Side-chain requirements of an antibody Fv against an AlpA family regulator

A helical glutamate was the only acidic residue at the modelled binding site on this AlpA family transcriptional regulator from Sphingomonas. It shared the surface with several arginines, a lysine and a mixture of polar and hydrophobic side chains.

Target sequence: MTQQAEKSRWEGPLPFTPRMLDADLAALYMGVSRRKFLTRVEQHTYPAPTRDGGNTVWDRHVLDRYLDARSGLA

Starting antibody Fv: VH: EVQLVESGGGLVQPGGSLRLSCAASGYTISDYAMNWVRQAPGKGLEWVGWILAEAGETTYAADFKRRFTFSLDTSKSTAYLQMNSLRAEDTAVYYCAKGSLLDDDDDGDLGVWGQGTLVTVSS VL: DIQMTQSPSSLSASVGDRVTITCSASQDIEEVLNWYQQKPGKAPKVLIYFADNLQSGVPSRFSGSGSGTDFTLTISSLQPEDFATYYCQQSISAFSTFGQGTKVEIK

Modelled complex:
Amino acid sequence: MTQQAEKSRWEGPLPFTPRMLDADLAALYMGVSRRKFLTRVEQHTYPAPTRDGGNTVWDRHVLDRYLDARSGLA
Amino acid sequence: EVQLVESGGGLVQPGGSLRLSCAASGYTISDYAMNWVRQAPGKGLEWVGWILAEAGETTYAADFKRRFTFSLDTSKSTAYLQMNSLRAEDTAVYYCAKGSLLDDDDDGDLGVWGQGTLVTVSS
Amino acid sequence: DIQMTQSPSSLSASVGDRVTITCSASQDIEEVLNWYQQKPGKAPKVLIYFADNLQSGVPSRFSGSGSGTDFTLTISSLQPEDFATYYCQQSISAFSTFGQGTKVEIK
């Protein structure tokens, strides 16, 4: 059997920083667990995702602007 | 204990306005998103939107964006739903519902609901 | 917006039956899916959050499963107090949506 989930994506360093992040990558980018990330999205304290076809993704630029505002950089 | 009580429902003519109140007790209203949900007689649940006091953020379902306005009075622990340009299809029981903890994943969203207040839009 | 489709719209069952209700999302919502029970004249009550977590005080005969687009609420042995309407809800987007509801009736 070939196990999948988070282990089958990137095991090493990313070759570039993705602009559109799925839930796993978005949580990693924000420095929290996947469950905590999704809870904060549900609570409206993290930005909502955008649609990419049938996929749910987060624009890294939107996450950056959110973080800039929280840090006083915006 | 956490409690939510809606009020302000009643009979109003088409084109009229009505302000609903949601009085909250047992917690700090500014710490959690307040959701509004409605249910037409014999129909299912329809999400209207939410307000989060900390950021002053609101989101409305598209159909309500121009006619409904959420606000909070944290000193009175009360959320408000101002409804304008009411239509017959706005006839429903309106609920407020408390969102989960802002920074905690141990509790369900919309875990506390009020009993609802009936709005009837009829000529 | 994300559409939520429940199946069936209604069902008839007897006390002791195993009841299964499904909910399908029009796009991937991860596990950000809640289930509610509503009895006539009452406000909805949360049963399951994040697809499979049982809300405190809810009987263990209720369970949820699923991730992505397809979700299931199961009542392992239906009790008289379980005759009600059940709703699913996604909350991953800024604009939450409910399924149309499933009415569970006495056979």

None of these binders was made or assayed; all structures and outcomes were computed. Numbering runs sequentially along each chain and follows no antibody scheme. Binder residues are marked VH or VL, and unmarked residues belong to the target. Each variant was built on the incumbent, the best design up to that point.

1. VH D109S + VL E30F underperformed the starting design in silico. VH D109 had lain against the like-charged E42, while VL E30 had touched A23 and L38 and formed a salt bridge with R34. The variant could not be placed reliably, so any benefit from easing the repulsion could not be separated from the effect of the bulky phenylalanine.

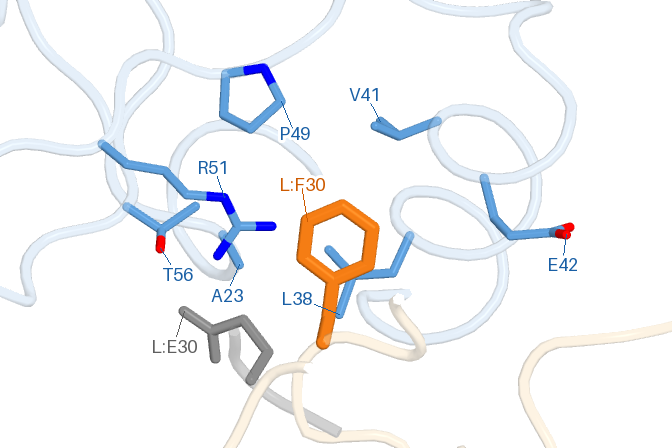
VL E30F near A23, L38 and T56, with the old side chain gray, the new one orange and target residues blue. Here and below, any dashes link polar atoms that lie close in one sampled model; a bond that most other predictions lack is treated as absent in the text.

2. With VH L101A + VL F50A, the Fv was expected to be a much weaker binder. VL F50 had rested on R35, L38 and T39, whereas VH L101 had only grazed Q43. No dependable complex emerged. Trimming both side chains plausibly removed too much nonpolar surface, though neither swap was isolated.

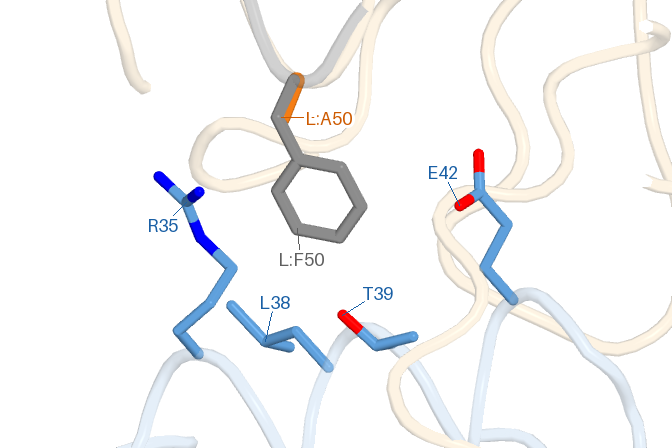
VL F50A beside R35, L38 and T39, with the variant overlaid on the earlier pose.

3. VH S100T + VH D109N underperformed by a wide margin in silico. The backbone of VH S100 had hydrogen-bonded to Q43, and VH D109 had sat against E42. Neutralizing that aspartate might seem helpful, but the variant's position was uncertain, and the contacts did not explain the loss.

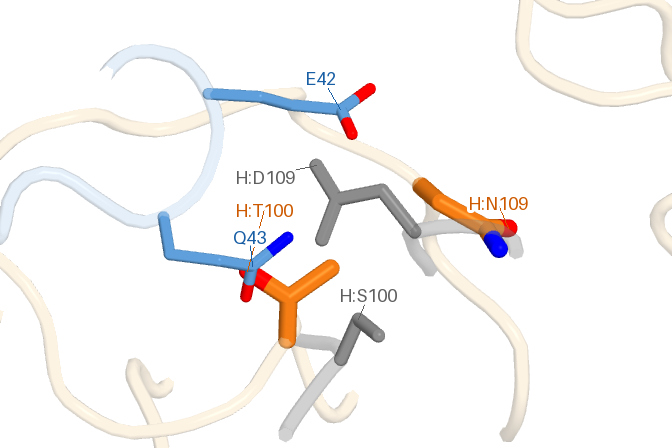
VH S100T + VH D109N near E42 and Q43, superimposed on the earlier pose.

4. VH L102M + VL F50Y was expected to be a far weaker binder, leaving the starting design in place. VH L102 had leaned on T45, and VL F50 on R35, L38 and T39. Methionine adds flexibility and tyrosine a hydroxyl that is costly to bury unpaired; without a trustworthy structure, either remained a possible cause.

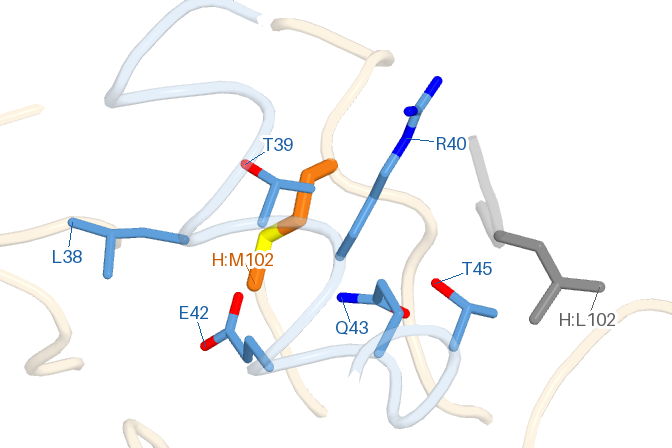
VH L102M near T39, R40 and T45, laid onto the earlier pose.

5. VH S100T alone outperformed the starting design in silico and became the incumbent. Threonine kept the backbone hydrogen bond to Q43 and added a hydrogen bond to E42, perhaps because its branched side chain held the hydroxyl in a suitable orientation. Further along the loop, K36 gained packing from VH D103 and a salt bridge from VH D105. This result implicated VH D109N in the loss seen in variant 3.

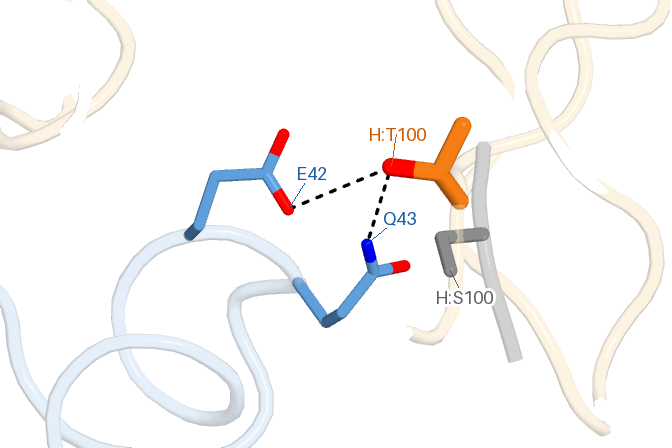
VH S100T beside E42 and Q43.

6. The swap VH W50N was expected to give a weaker binder than the new incumbent. Tryptophan had lain against H44; asparagine still touched that residue and also hydrogen-bonded to it, while VL E31 lost contact with L38. The small amide apparently could not replace the broad indole surface.

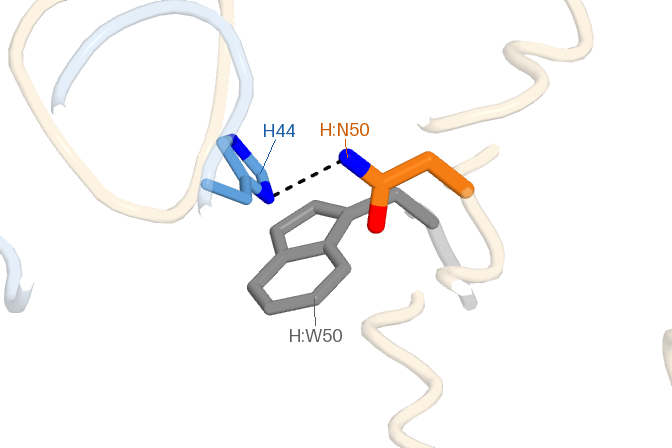
VH W50N beside H44.

7. In silico, VH L52N + VL I92S underperformed heavily. In the incumbent, VH L52 had packed against T45 and VL I92 against P49. Both swaps exchanged a hydrophobic side chain for a polar one, probably sacrificing packing, although the variant yielded no reliable arrangement to inspect.

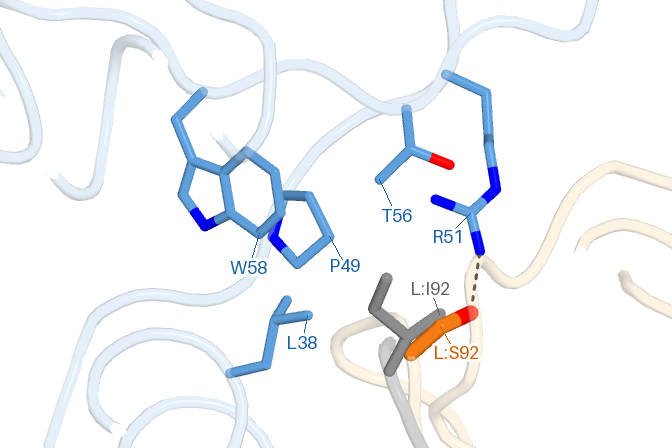
VL I92S among L38, P49, T56 and W58.

8. VL I92V was expected to be a much weaker binder. Valine is only one carbon smaller than the isoleucine that had met P49, yet the Fv could no longer be positioned with confidence. This single swap suggested that the full reach of isoleucine was needed at that nonpolar patch.

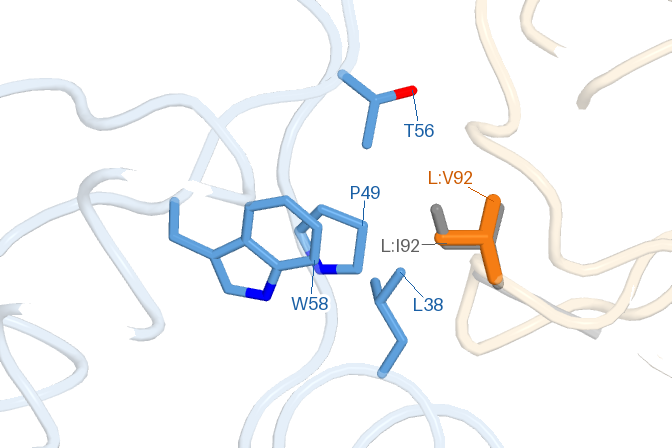
VL I92V with L38, P49, T56 and W58.

9. VL F50L performed about as well as the incumbent in silico and was not retained. Leucine only brushed R35, L38 and T39, where phenylalanine had packed. Elsewhere, T56 gained a hydrogen bond from VL D28 and contact with VL E30, and VL Y49 hydrogen-bonded to R35. These gains may have offset the looser fit, the broken salt bridge between VH D105 and K36, and the departure of VL E30 from L38.

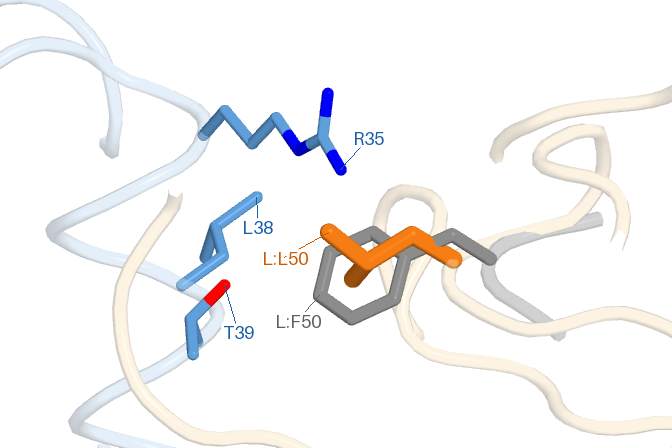
VL F50L next to R35, L38 and T39.

10. A far weaker binder was expected from VL I92E + VL S93A. VL I92 had rested on P49, while VL S93 had made only glancing contact with H44, A48 and P49. No credible pose was obtained. A carboxylate at the sensitive hydrophobic position was the likelier cause, but alanine could have contributed.

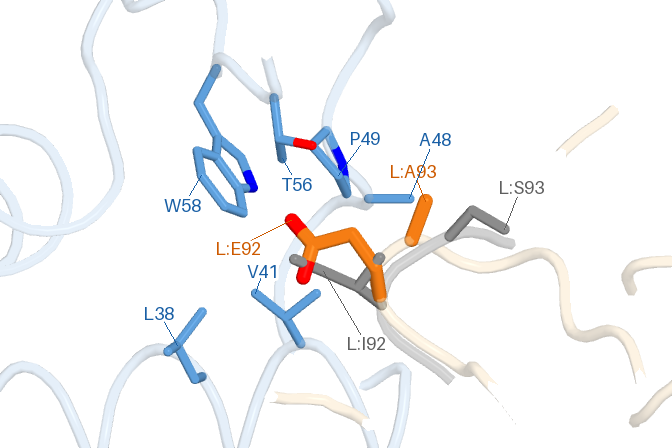
VL I92E + VL S93A near A48, P49 and W58, overlaid on the earlier pose.

11. VH L101T + VL I92S greatly underperformed the incumbent in silico. The original side chains had packed against Q43 and P49, respectively, and their smaller, polar replacements left the complex poorly defined. Although the effects were inseparable, the result agreed with the earlier swaps at VL I92.

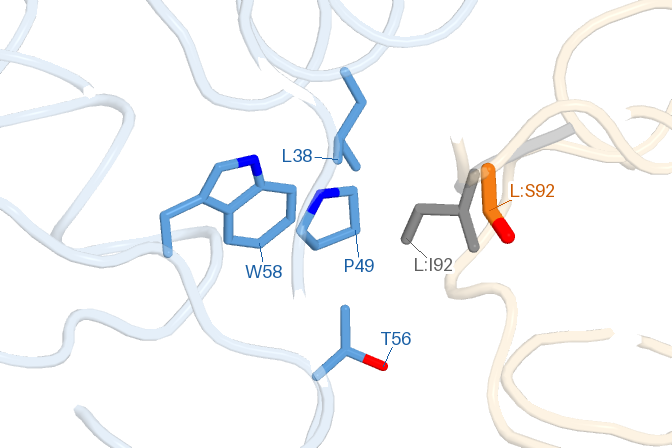
VL I92S alongside L38, P49, T56 and W58.

12. VH L102D + VL E30L was expected to be a stronger binder, and both swaps were carried forward. VL L30 gave up the salt bridge to R34 but kept contact with L38 and extended to T56. VH L102 had by now only skimmed T39, and the aspartate made no persistent contact. New hydrogen bonds joined VH E57 to Y66, VL D28 to T56 and VL N53 to R35. Leucine may have fitted better than the phenylalanine of variant 1, but the credit belonged to the pair.

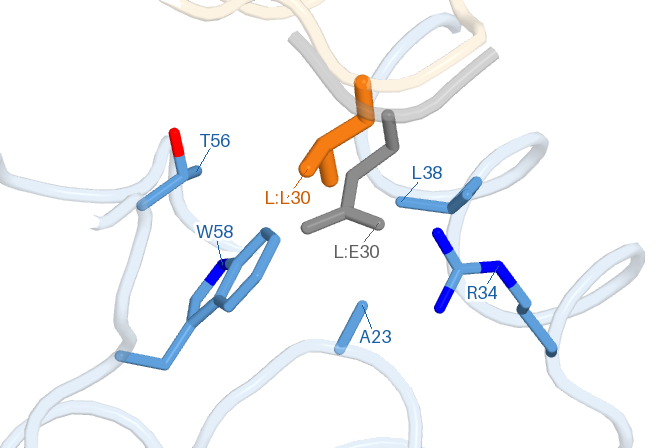
VL E30L among R34, L38 and T56.

13. Against this incumbent, VH W50K + VL Q27G underperformed in silico. Lysine still touched H44 but lacked the hydrogen bond that tryptophan had made, and glycine abandoned both packing and hydrogen bonding with R51. The bonds from VH E57 to Y66 and VL N53 to R35 also disappeared, as did contact between VH L101 and Q43. Either swap could have been responsible.

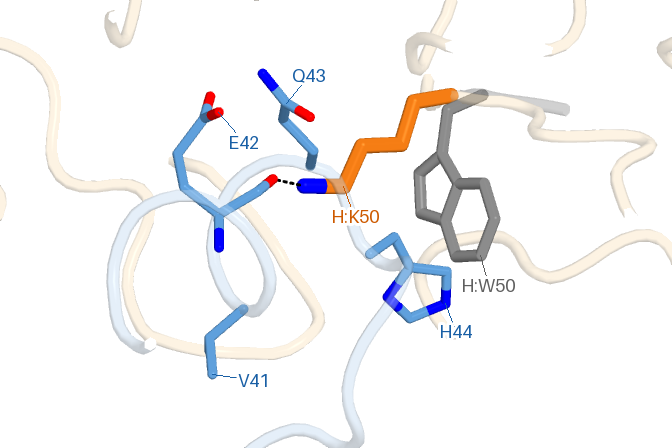
VH W50K near V41, E42, Q43 and H44.

14. VL D28N + VL S91N was expected to be a weaker binder. VL N28 kept its backbone hydrogen bond to T56 but lost the side-chain one, while VL N91 stayed against E42 and added a bond to its backbone. The same outlying contacts with Y66, R35 and Q43 vanished as in variant 13, and the new bond seemingly did not compensate.

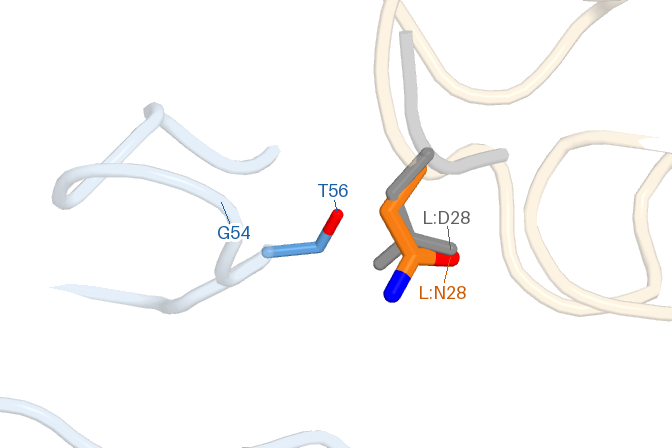
VL D28N beside G54 and T56.

15. VH G99Y + VL Y49R outperformed the incumbent in silico and replaced it. Glycine had scarcely reached Q43, whereas tyrosine packed against both E42 and Q43. At the framework position, arginine exchanged a marginal contact with R35 for a salt bridge with E42. Added packing and complementary charge together appeared to outweigh the lost hydrogen bonds from VH E57 to Y66, VL N53 to R35 and the VH T100 backbone to Q43.

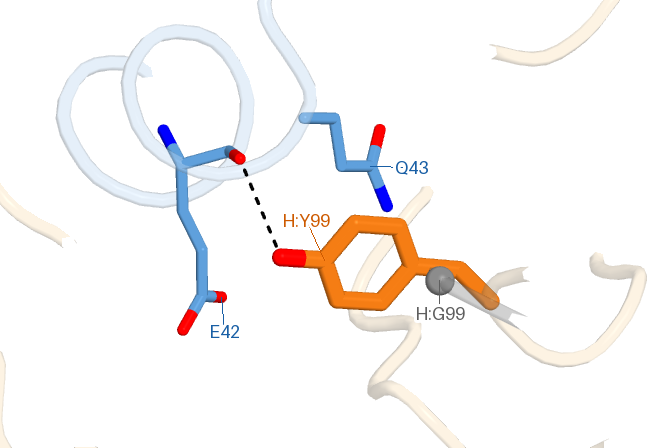
VH G99Y next to E42 and Q43.

16. VH A55I left performance in silico essentially unchanged and was not adopted. Alanine had been at the edge of contact with R70, and isoleucine found no lasting partner, although the VH T100 backbone regained its bond to Q43. The position was probably too peripheral for extra bulk to matter.

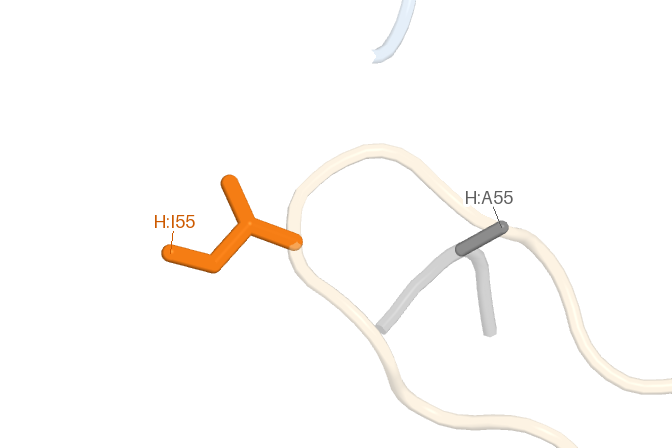
VH A55I, with the old binder laid onto the new pose and no target residue near enough to draw.

The best design overall was variant 15, carrying VH G99Y + VH S100T + VH L102D + VL E30L + VL Y49R. Its interface was confidently modelled, and it was expected to be a much stronger binder than the starting Fv.

Final design: VH: EVQLVESGGGLVQPGGSLRLSCAASGYTISDYAMNWVRQAPGKGLEWVGWILAEAGETTYAADFKRRFTFSLDTSKSTAYLQMNSLRAEDTAVYYCAKYTLDDDDDDGDLGVWGQGTLVTVSS VL: DIQMTQSPSSLSASVGDRVTITCSASQDILEVLNWYQQKPGKAPKVLIRFADNLQSGVPSRFSGSGSGTDFTLTISSLQPEDFATYYCQQSISAFSTFGQGTKVEIK

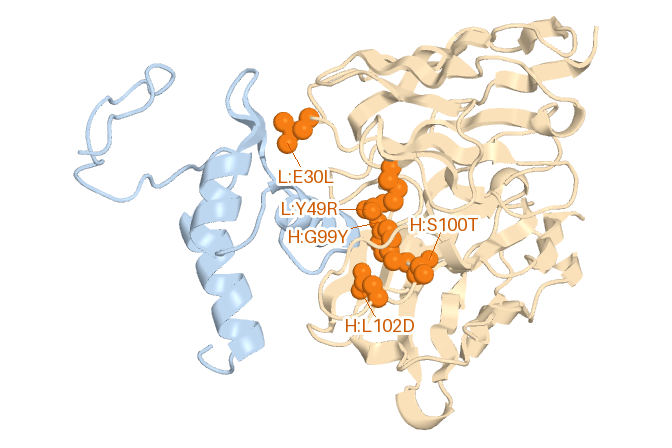
The whole final complex, with the target pale blue, the binder pale orange and side chains that differ from the start as orange spheres.

The predictions favored a binder that surrounded E42 with complementary groups: a positive charge at VL R49, hydrogen-bonding side chains at VL N34 and VL S91, and an aromatic ring at VH Y99. Threonine at VH 100 was the only swap shown to help on its own, although its bond to E42 was not among the final contacts.

They also favored hydrophobic cover for L38 from VL L30, VL V32 and VL F50, with leucine tolerated at the last of these. Isoleucine was strongly preferred at VL 92, against P49 and W58, while VH W50 supplied a large ring for H44 and VH L52 met T45. Polar residues completed the interface, with VL E31 pairing with R34, VL D28 bonding to T56 and VL Q27 lying against R51.

The clearest changes to avoid, by these predictions, were shortening VL I92 and replacing the indole of VH W50. Neutralizing VH D109 also appeared unfavorable despite its starting proximity to E42, as did alanine or tyrosine at VL 50, though these were examined only alongside other swaps.